Antibody Fv variants against a bacterial MIP18 family-like domain-containing protein

Target, a MIP18 family-like domain-containing protein: MSGLQINEAGSRTRPTRDALIEALCTVYDPEIPVNIYDLGLIYRLEVDAEGKVEVDMTLTAPACPVAGTLPHEVGRVIDAVPGVTDATIRLVWQPPWNQERMSDEAKFQLGLL

Starting Fv, with VH and VL each numbered sequentially: VH: QVQLQESGPGLVKPSETLSLTCTVSGFSISSSSRHWVRQAPGKGLEWLGVIAESGNTYYNTPFTSRLTISVDTSKNQFSLKLSSVTAADTAVYYCARSEFQALDHWGQGTLVTVSS VL: EIVLTQSPDFQSVTPKEKVTITCRASQSVGNHLHWYQQKPDQSPKLLIKHATTLQSGIPSRFSGSGSGTDFTLTINSLEAEDAATYYCQQSKSRLSTFGQGTKLEIK

Predicted structure:
Amino acid sequence: MSGLQINEAGSRTRPTRDALIEALCTVYDPEIPVNIYDLGLIYRLEVDAEGKVEVDMTLTAPACPVAGTLPHEVGRVIDAVPGVTDATIRLVWQPPWNQERMSDEAKFQLGLL
Amino acid sequence: QVQLQESGPGLVKPSETLSLTCTVSGFSISSSSRHWVRQAPGKGLEWLGVIAESGNTYYNTPFTSRLTISVDTSKNQFSLKLSSVTAADTAVYYCARSEFQALDHWGQGTLVTVSS
Amino acid sequence: EIVLTQSPDFQSVTPKEKVTITCRASQSVGNHLHWYQQKPDQSPKLLIKHATTLQSGIPSRFSGSGSGTDFTLTINSLEAEDAATYYCQQSKSRLSTFGQGTKLEIK
């Protein structure tokens, strides 16, 4: 049988939403020492029955120099979560990010709360 | 360059209120919180509390009933009041300022002795 | 309350040796862990912020590593001026805490 990759025998476990969030909490903004999930940069996080994950994310400013690298790092950490079969990361700009999207944790770390 | 300087009485009687002021000079280009930390003679650092730019205060649990941290922005000062002091409150008191909660600027410290 | 336990409490070290000091948190603090140096009769000085970031003006022989609960401060080639007490501090909680300190002395 040529051209077909067959998954090994065994139990398949869908990634949990909590595990995906934990992975996102390991990714930090290079300018603000707070993880991107607590900054409110994740606009959409979905996982289907196949273990395919879709992430819509933004940045704190449109001219951010990490626009090309941060989504790649998000893809890497999501891909590493057990049960993930595919990860699609989209950079989105609507709605524009603002400070009200931050968690109370992020606001505290910034000295705002 | 940001600089912090503690001021206040070096001797306080038991049961009275310890009152210190930190004068801040210079300015910060980022958000900051204002902290008080103390160190009993020969002991480690003990975090007392913080006042955020919002005015919210957070106090270490043993001090919640006795500690007040306040700000006077017109004088660029923040203050510590610790009521009902005992000999256990004898320490060097530091004011400090944080950027993203890391204490990047410290005062020189002032020894406060609680004694009759 | 998040308890920080440093190890060792005390270490006598020879110049030019590599020194490591550990800090263990009783629960995860993410990267919200900072290291301070306090020389005798001086105020503490920030060395490392957010687990790994070297503070401006600190010699590059100092480095920090770790995340979550286990953190390490490393001095790659100890100098005599590094004789001091070292503290870790967590700022994950609104109620910040310090470790008990690690005293380094020069042999």

All structures and binding outcomes described here were predicted by computation rather than measured.

1. The first candidate applied VL His50→Trp + Ser91→Asn + Arg94→Asn to the starting Fv, the initial template. The original residues contacted target Pro33, Gln109 and Phe108, respectively. Affinity was estimated to be far lower than the template's. No reliable binding pose emerged, so the loss could not be traced to one change.

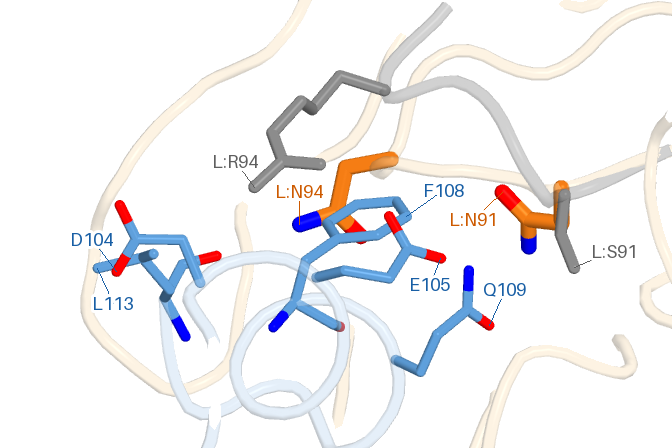
VL Arg94→Asn + Ser91→Asn overlaid on the template's pose near target Glu105, Phe108 and Gln109, with old side chains gray, new ones orange and target residues blue. Throughout, dashed lines are the polar contacts of just the one model drawn; the description keeps to bonds found in a majority of the models.

2. VH Gln101→Gly removed a side chain that hydrogen-bonded to the backbone of target Phe108 and lay against Gln109. Predicted binding suffered severely. The Fv could not be placed with confidence, suggesting that this glutamine anchored CDR-H3 to the target helix.

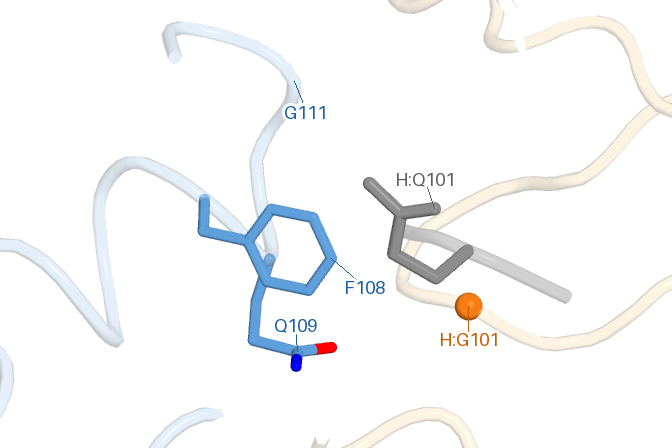
VH Gln101→Gly with target Phe108, Gln109 and Gly111.

3. VL Asn31→Ile replaced a residue that rested on target Tyr28 and bonded to it through its own backbone. Computed affinity increased, and this candidate became the template. Isoleucine touched both Tyr28 and Pro33 of the target. Covering these rings with a nonpolar side chain probably outweighed losing the hydrogen bond and a salt bridge from VL Lys92 to target Glu105.

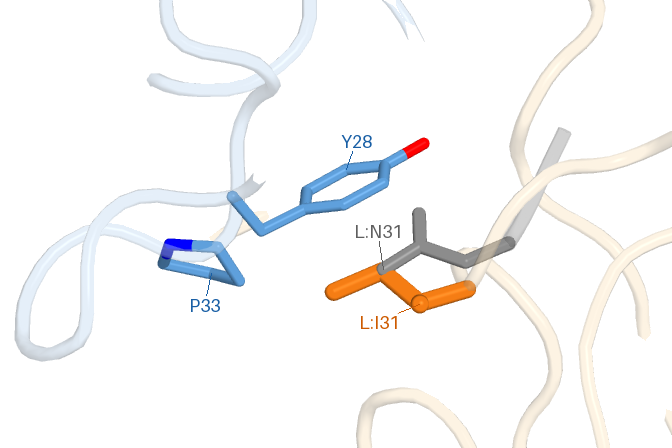
VL Asn31→Ile with target Tyr28 and Pro33.

4. The next candidate carried VH Ser31→Phe + VH Phe100→Leu + VL His32→Tyr. Ser31 had grazed target Leu110, Phe100 had covered target Pro33 and Leu110, and His32 had hydrogen-bonded to target Gln109. Modelled binding went down. Phe31 found no stable partner, Leu100 kept both contacts, and Tyr32 bonded to the target Pro33 backbone, while VH Tyr58 left target Phe108. Leucine may have filled the site less well, although no change was isolated.

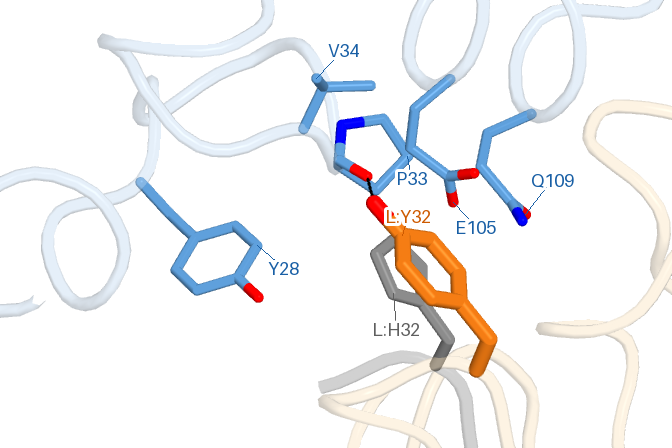
VL His32→Tyr with target Tyr28, Pro33 and Gln109.

5. VH Ser54→Lys + Phe100→Val altered a serine at the edge of target residues Gly111 to Leu113 and the ring over target Pro33 and Leu110. The predicted hold on the target loosened greatly. Lys54 gained a backbone hydrogen bond with target Leu112 and Val100 kept both neighbours, but VH Tyr58 again lost target Phe108. Valine was possibly too small, though the lysine may also have contributed.

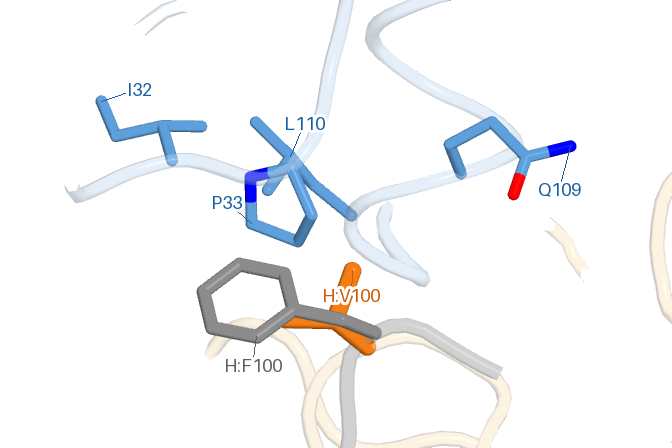
VH Phe100→Val with target Ile32, Pro33 and Leu110.

6. VH Ser31→Gly + VH Glu53→Arg + VL His32→Tyr replaced residues that, respectively, brushed target Leu110, paired backbones with Gly111 and bonded to Gln109. The candidate was predicted to be a far poorer binder than the template. The Fv shifted, with Arg53 forming a salt bridge to target Asp38 and Tyr32 meeting target Glu100 and Lys107. The charge reversal may have favored this displacement.

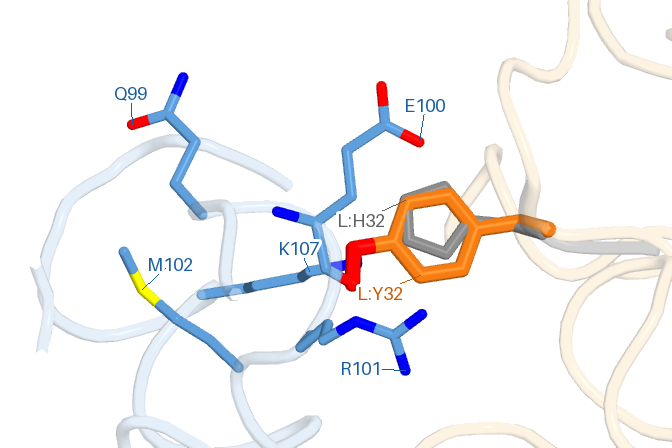
VL His32→Tyr with target Glu100 and Lys107, the template overlaid on the candidate's pose.

7. VH Glu53→Gln + VL His32→Tyr again changed the residues bonded to target Gly111 and Gln109. Estimated affinity was higher than the template's, and both changes were carried forward. Gln53 kept its backbone bond and settled against target Gly111, while Tyr32 bonded to the target Pro33 backbone and still lay on Gln109. The VL Lys92 salt bridge returned. A neutral amide may have suited the target's terminal loop better than an acid, but either change could have supplied the gain.

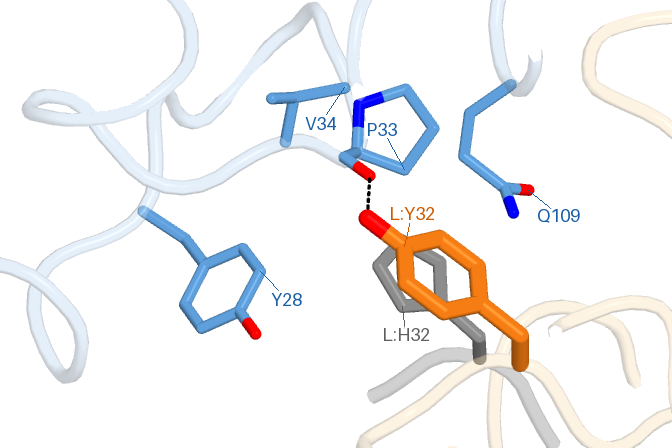
VL His32→Tyr with target Pro33, Val34 and Gln109.

8. VH Gln53→Arg exchanged the glutamine that lay against target Gly111 and shared a backbone bond with it. Predicted binding suffered heavily. The bond survived but the packing did not, and VH Gln101 no longer rested on target Phe108. Arginine's length or positive charge probably disturbed the fit around this loop.

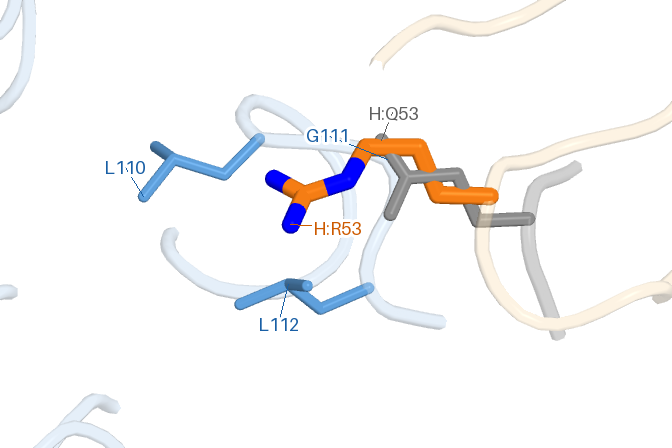
VH Gln53→Arg with target Leu110, Gly111 and Leu112.

9. This candidate combined VH Ser33→Asp + VH Phe100→Thr + VL Ser91→Thr. Ser33 had skimmed target Gly111, Phe100 had covered target Pro33 and Leu110, and the Ser91 backbone had bonded to target Gln109. Computed affinity decreased sharply. The pose moved, none of the new residues held a contact, and VH Gln53 lost its backbone bond. Removing the hydrophobic ring and adding a charge were both plausible causes.

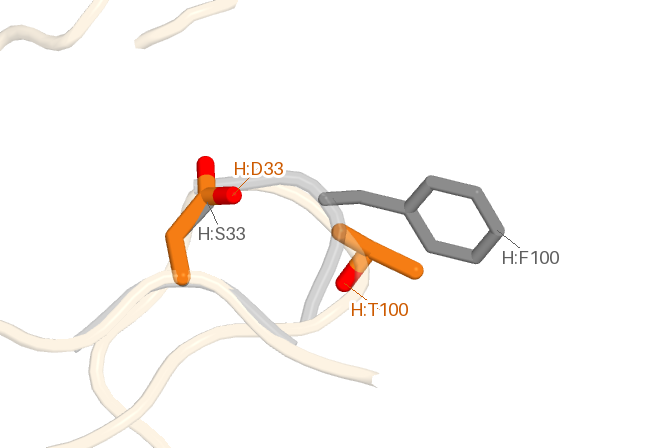
Close-up of VH Phe100→Thr + Ser33→Asp.

10. VH Phe100→Leu + VH Gln101→Gly + VL Ile31→Asn changed the CDR-H3 pair that engaged target Pro33 and Phe108 to Leu110, along with the isoleucine on target Tyr28 and Pro33. Modelled binding went down steeply. No dependable pose was obtained. Judging from candidate 2, losing Gln101 could have been enough.

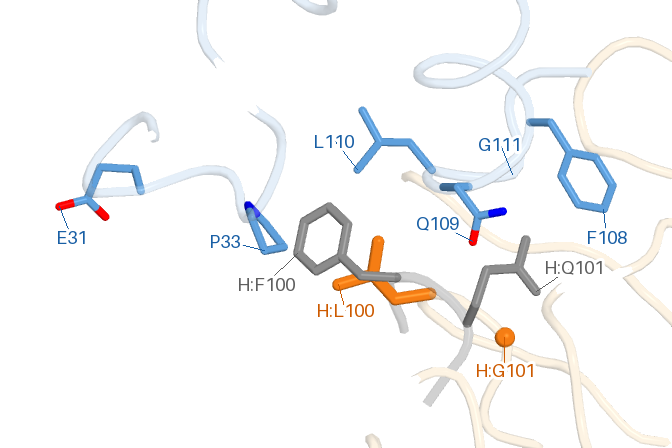
VH Phe100→Leu + Gln101→Gly with target Pro33, Phe108, Gln109 and Leu110.

11. VH Ser33→Asp alone replaced a serine in marginal contact with target Gly111. The Fv's predicted hold loosened. Aspartate made equally little contact, but the backbone bond between VH Gln53 and target Gly111 disappeared. A charge without a partner may have unsettled that nearby pairing.

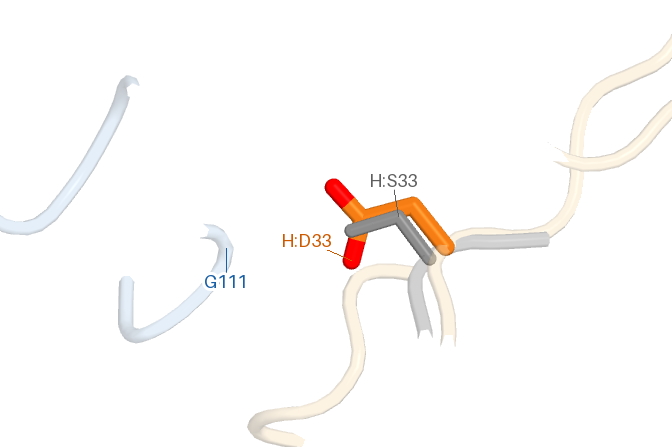
VH Ser33→Asp with target Gly111.

12. The next changes were VH Ser54→Asp + VH Asn56→Thr + VL Gly30→Ala. Ser54 had rested on target Leu113, Asn56 had only brushed it, and Gly30 had no consistent contact. The candidate was expected to bind better and became the template. Asp54 added a backbone bond with target Leu112, while Thr56 and Ala30 lightly touched target Leu113 and Tyr28, respectively. VH Ala52 now met target Leu113 and VH Gln53 met target Leu112, although the VL Lys92 salt bridge was lost. Closer seating of CDR-H2 along the target's tail probably explained the joint gain.

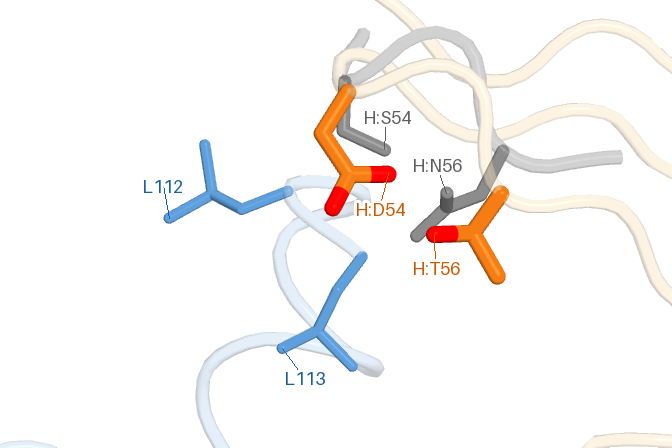
VH Ser54→Asp + Asn56→Thr with target Leu112 and Leu113.

13. VH Gln101→Tyr + VL Ser91→Thr + VL Arg94→Ile altered three residues facing the target helix. Gln101 had bonded to the target Phe108 backbone and Ser91 to target Gln109, while Arg94 had paired with target Glu105 and lain on Phe108. Affinity was estimated to be far below the template's. Thr91 kept its backbone bond, and Tyr101 and Ile94 still touched target Phe108 but lacked their predecessors' polar links. Packing alone was apparently a poor substitute.

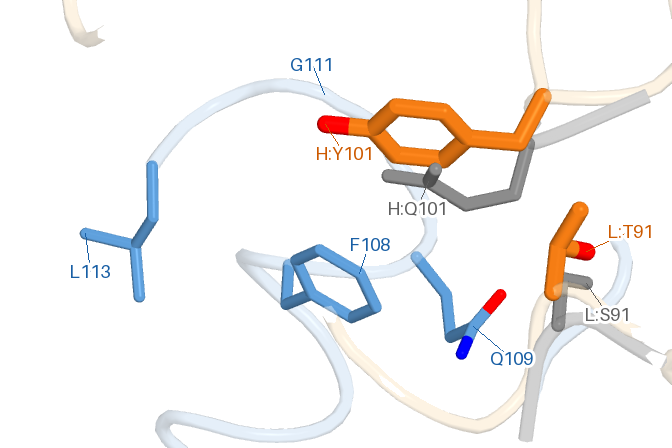
VH Gln101→Tyr + VL Ser91→Thr with target Phe108, Gln109 and Gly111.

14. VH Gln53→Leu + Asp54→Asn + Gln101→Pro replaced residues hydrogen-bonded to the target backbone at Gly111, Leu112 and Phe108, respectively. Predicted binding suffered badly. Some packing remained, but all three bonds vanished and VH Tyr58 lost target Phe108 and Leu113. Proline cannot donate a hydrogen bond and may have distorted CDR-H3, though its share of the loss was unresolved.

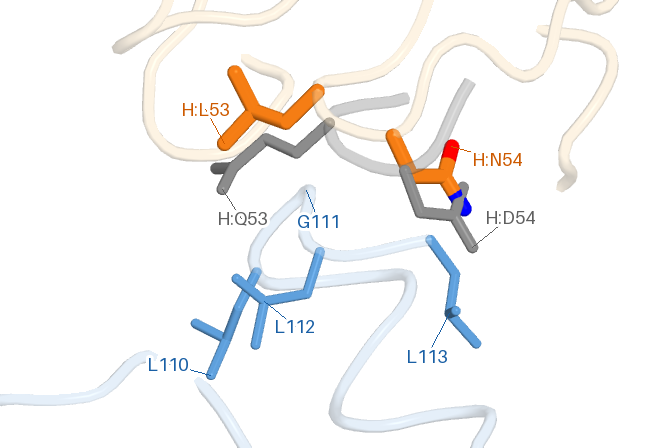
VH Gln53→Leu + Asp54→Asn with target Gly111, Leu112 and Leu113.

15. VL Tyr32→Asn shortened a side chain that bonded to the target Pro33 backbone and lay against Gln109. Computed affinity was roughly maintained, and the template was kept. Asparagine only just reached those residues. The tyrosine's contacts therefore seemed dispensable in this background.

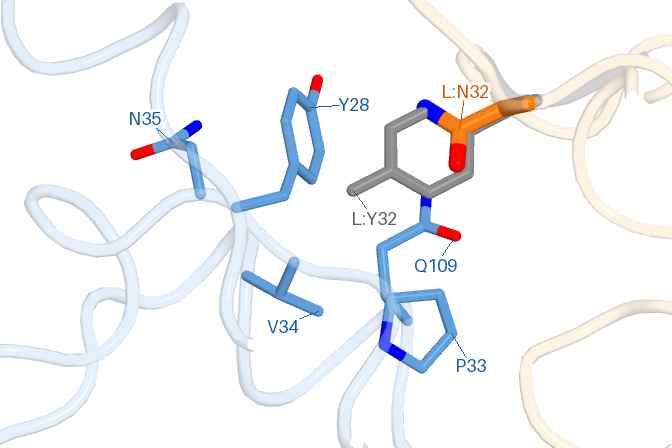
VL Tyr32→Asn with target Tyr28, Pro33 and Gln109.

16. VH Ser32→Phe + Asp54→Ser changed a serine with no lasting contact and the aspartate beside target Leu112 and Leu113. Modelled binding stayed about level, and the template was retained. Phe32 found no steady partner. Ser54 kept the backbone pairing with target Leu112 and added a side-chain bond there, VH Ser33 bonded to target Gly111, and the VL Lys92 salt bridge returned. These extra contacts brought no evident benefit, and the pairing apparently did not require aspartate.

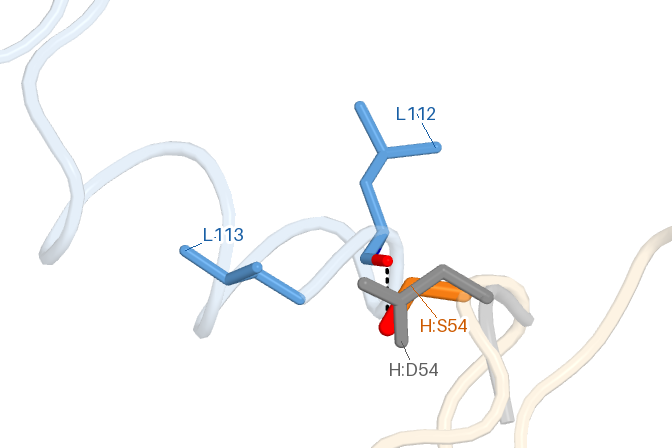
VH Asp54→Ser with target Leu112 and Leu113.

Candidate 12 was the best design overall and was predicted to bind far better than the starting Fv, with a confidently modelled interface. It carried VH Glu53→Gln + Ser54→Asp + Asn56→Thr and VL Gly30→Ala + Asn31→Ile + His32→Tyr.

Final Fv: VH: QVQLQESGPGLVKPSETLSLTCTVSGFSISSSSRHWVRQAPGKGLEWLGVIAQDGTTYYNTPFTSRLTISVDTSKNQFSLKLSSVTAADTAVYYCARSEFQALDHWGQGTLVTVSS VL: EIVLTQSPDFQSVTPKEKVTITCRASQSVAIYLHWYQQKPDQSPKLLIKHATTLQSGIPSRFSGSGSGTDFTLTINSLEAEDAATYYCQQSKSRLSTFGQGTKLEIK

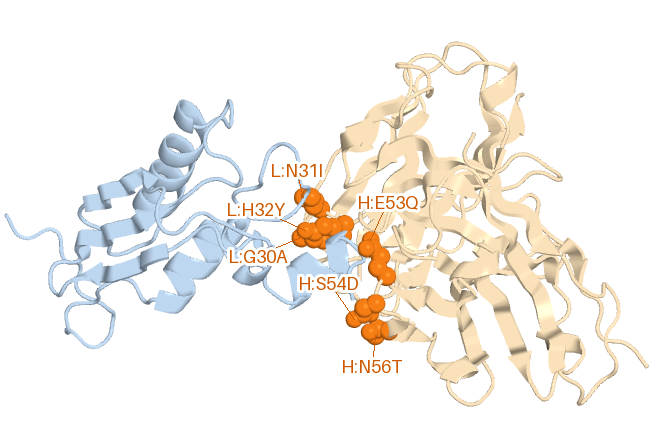
The whole final complex, with the target pale blue, the Fv pale orange and side chains that differ from the start as orange spheres.

Overall, the predictions favored a binder that engaged target Phe108 to Leu113 together with the patch at Tyr28 and Pro33. Single changes supported glutamine at VH 101, whose amide bonded to the target backbone, and nonpolar isoleucine at VL 31. Combined changes pointed less firmly to a large aromatic residue at VH 100, a neutral amide at VH 53 and a small polar residue at VH 54, the last two pairing backbones with the target's tail. VH Ala52 and Tyr58 and VL His50, Ser91 and Arg94 also carried contacts, though none was tested alone. VL 32 accepted either tyrosine or asparagine.

The predictions disfavored glycine at VH 101, arginine at VH 53 and aspartate at VH 33, and every candidate that replaced VH Phe100 or Gln101 fared worse. The VL Lys92 salt bridge appeared in both better and poorer candidates, so it was a weak guide to predicted binding.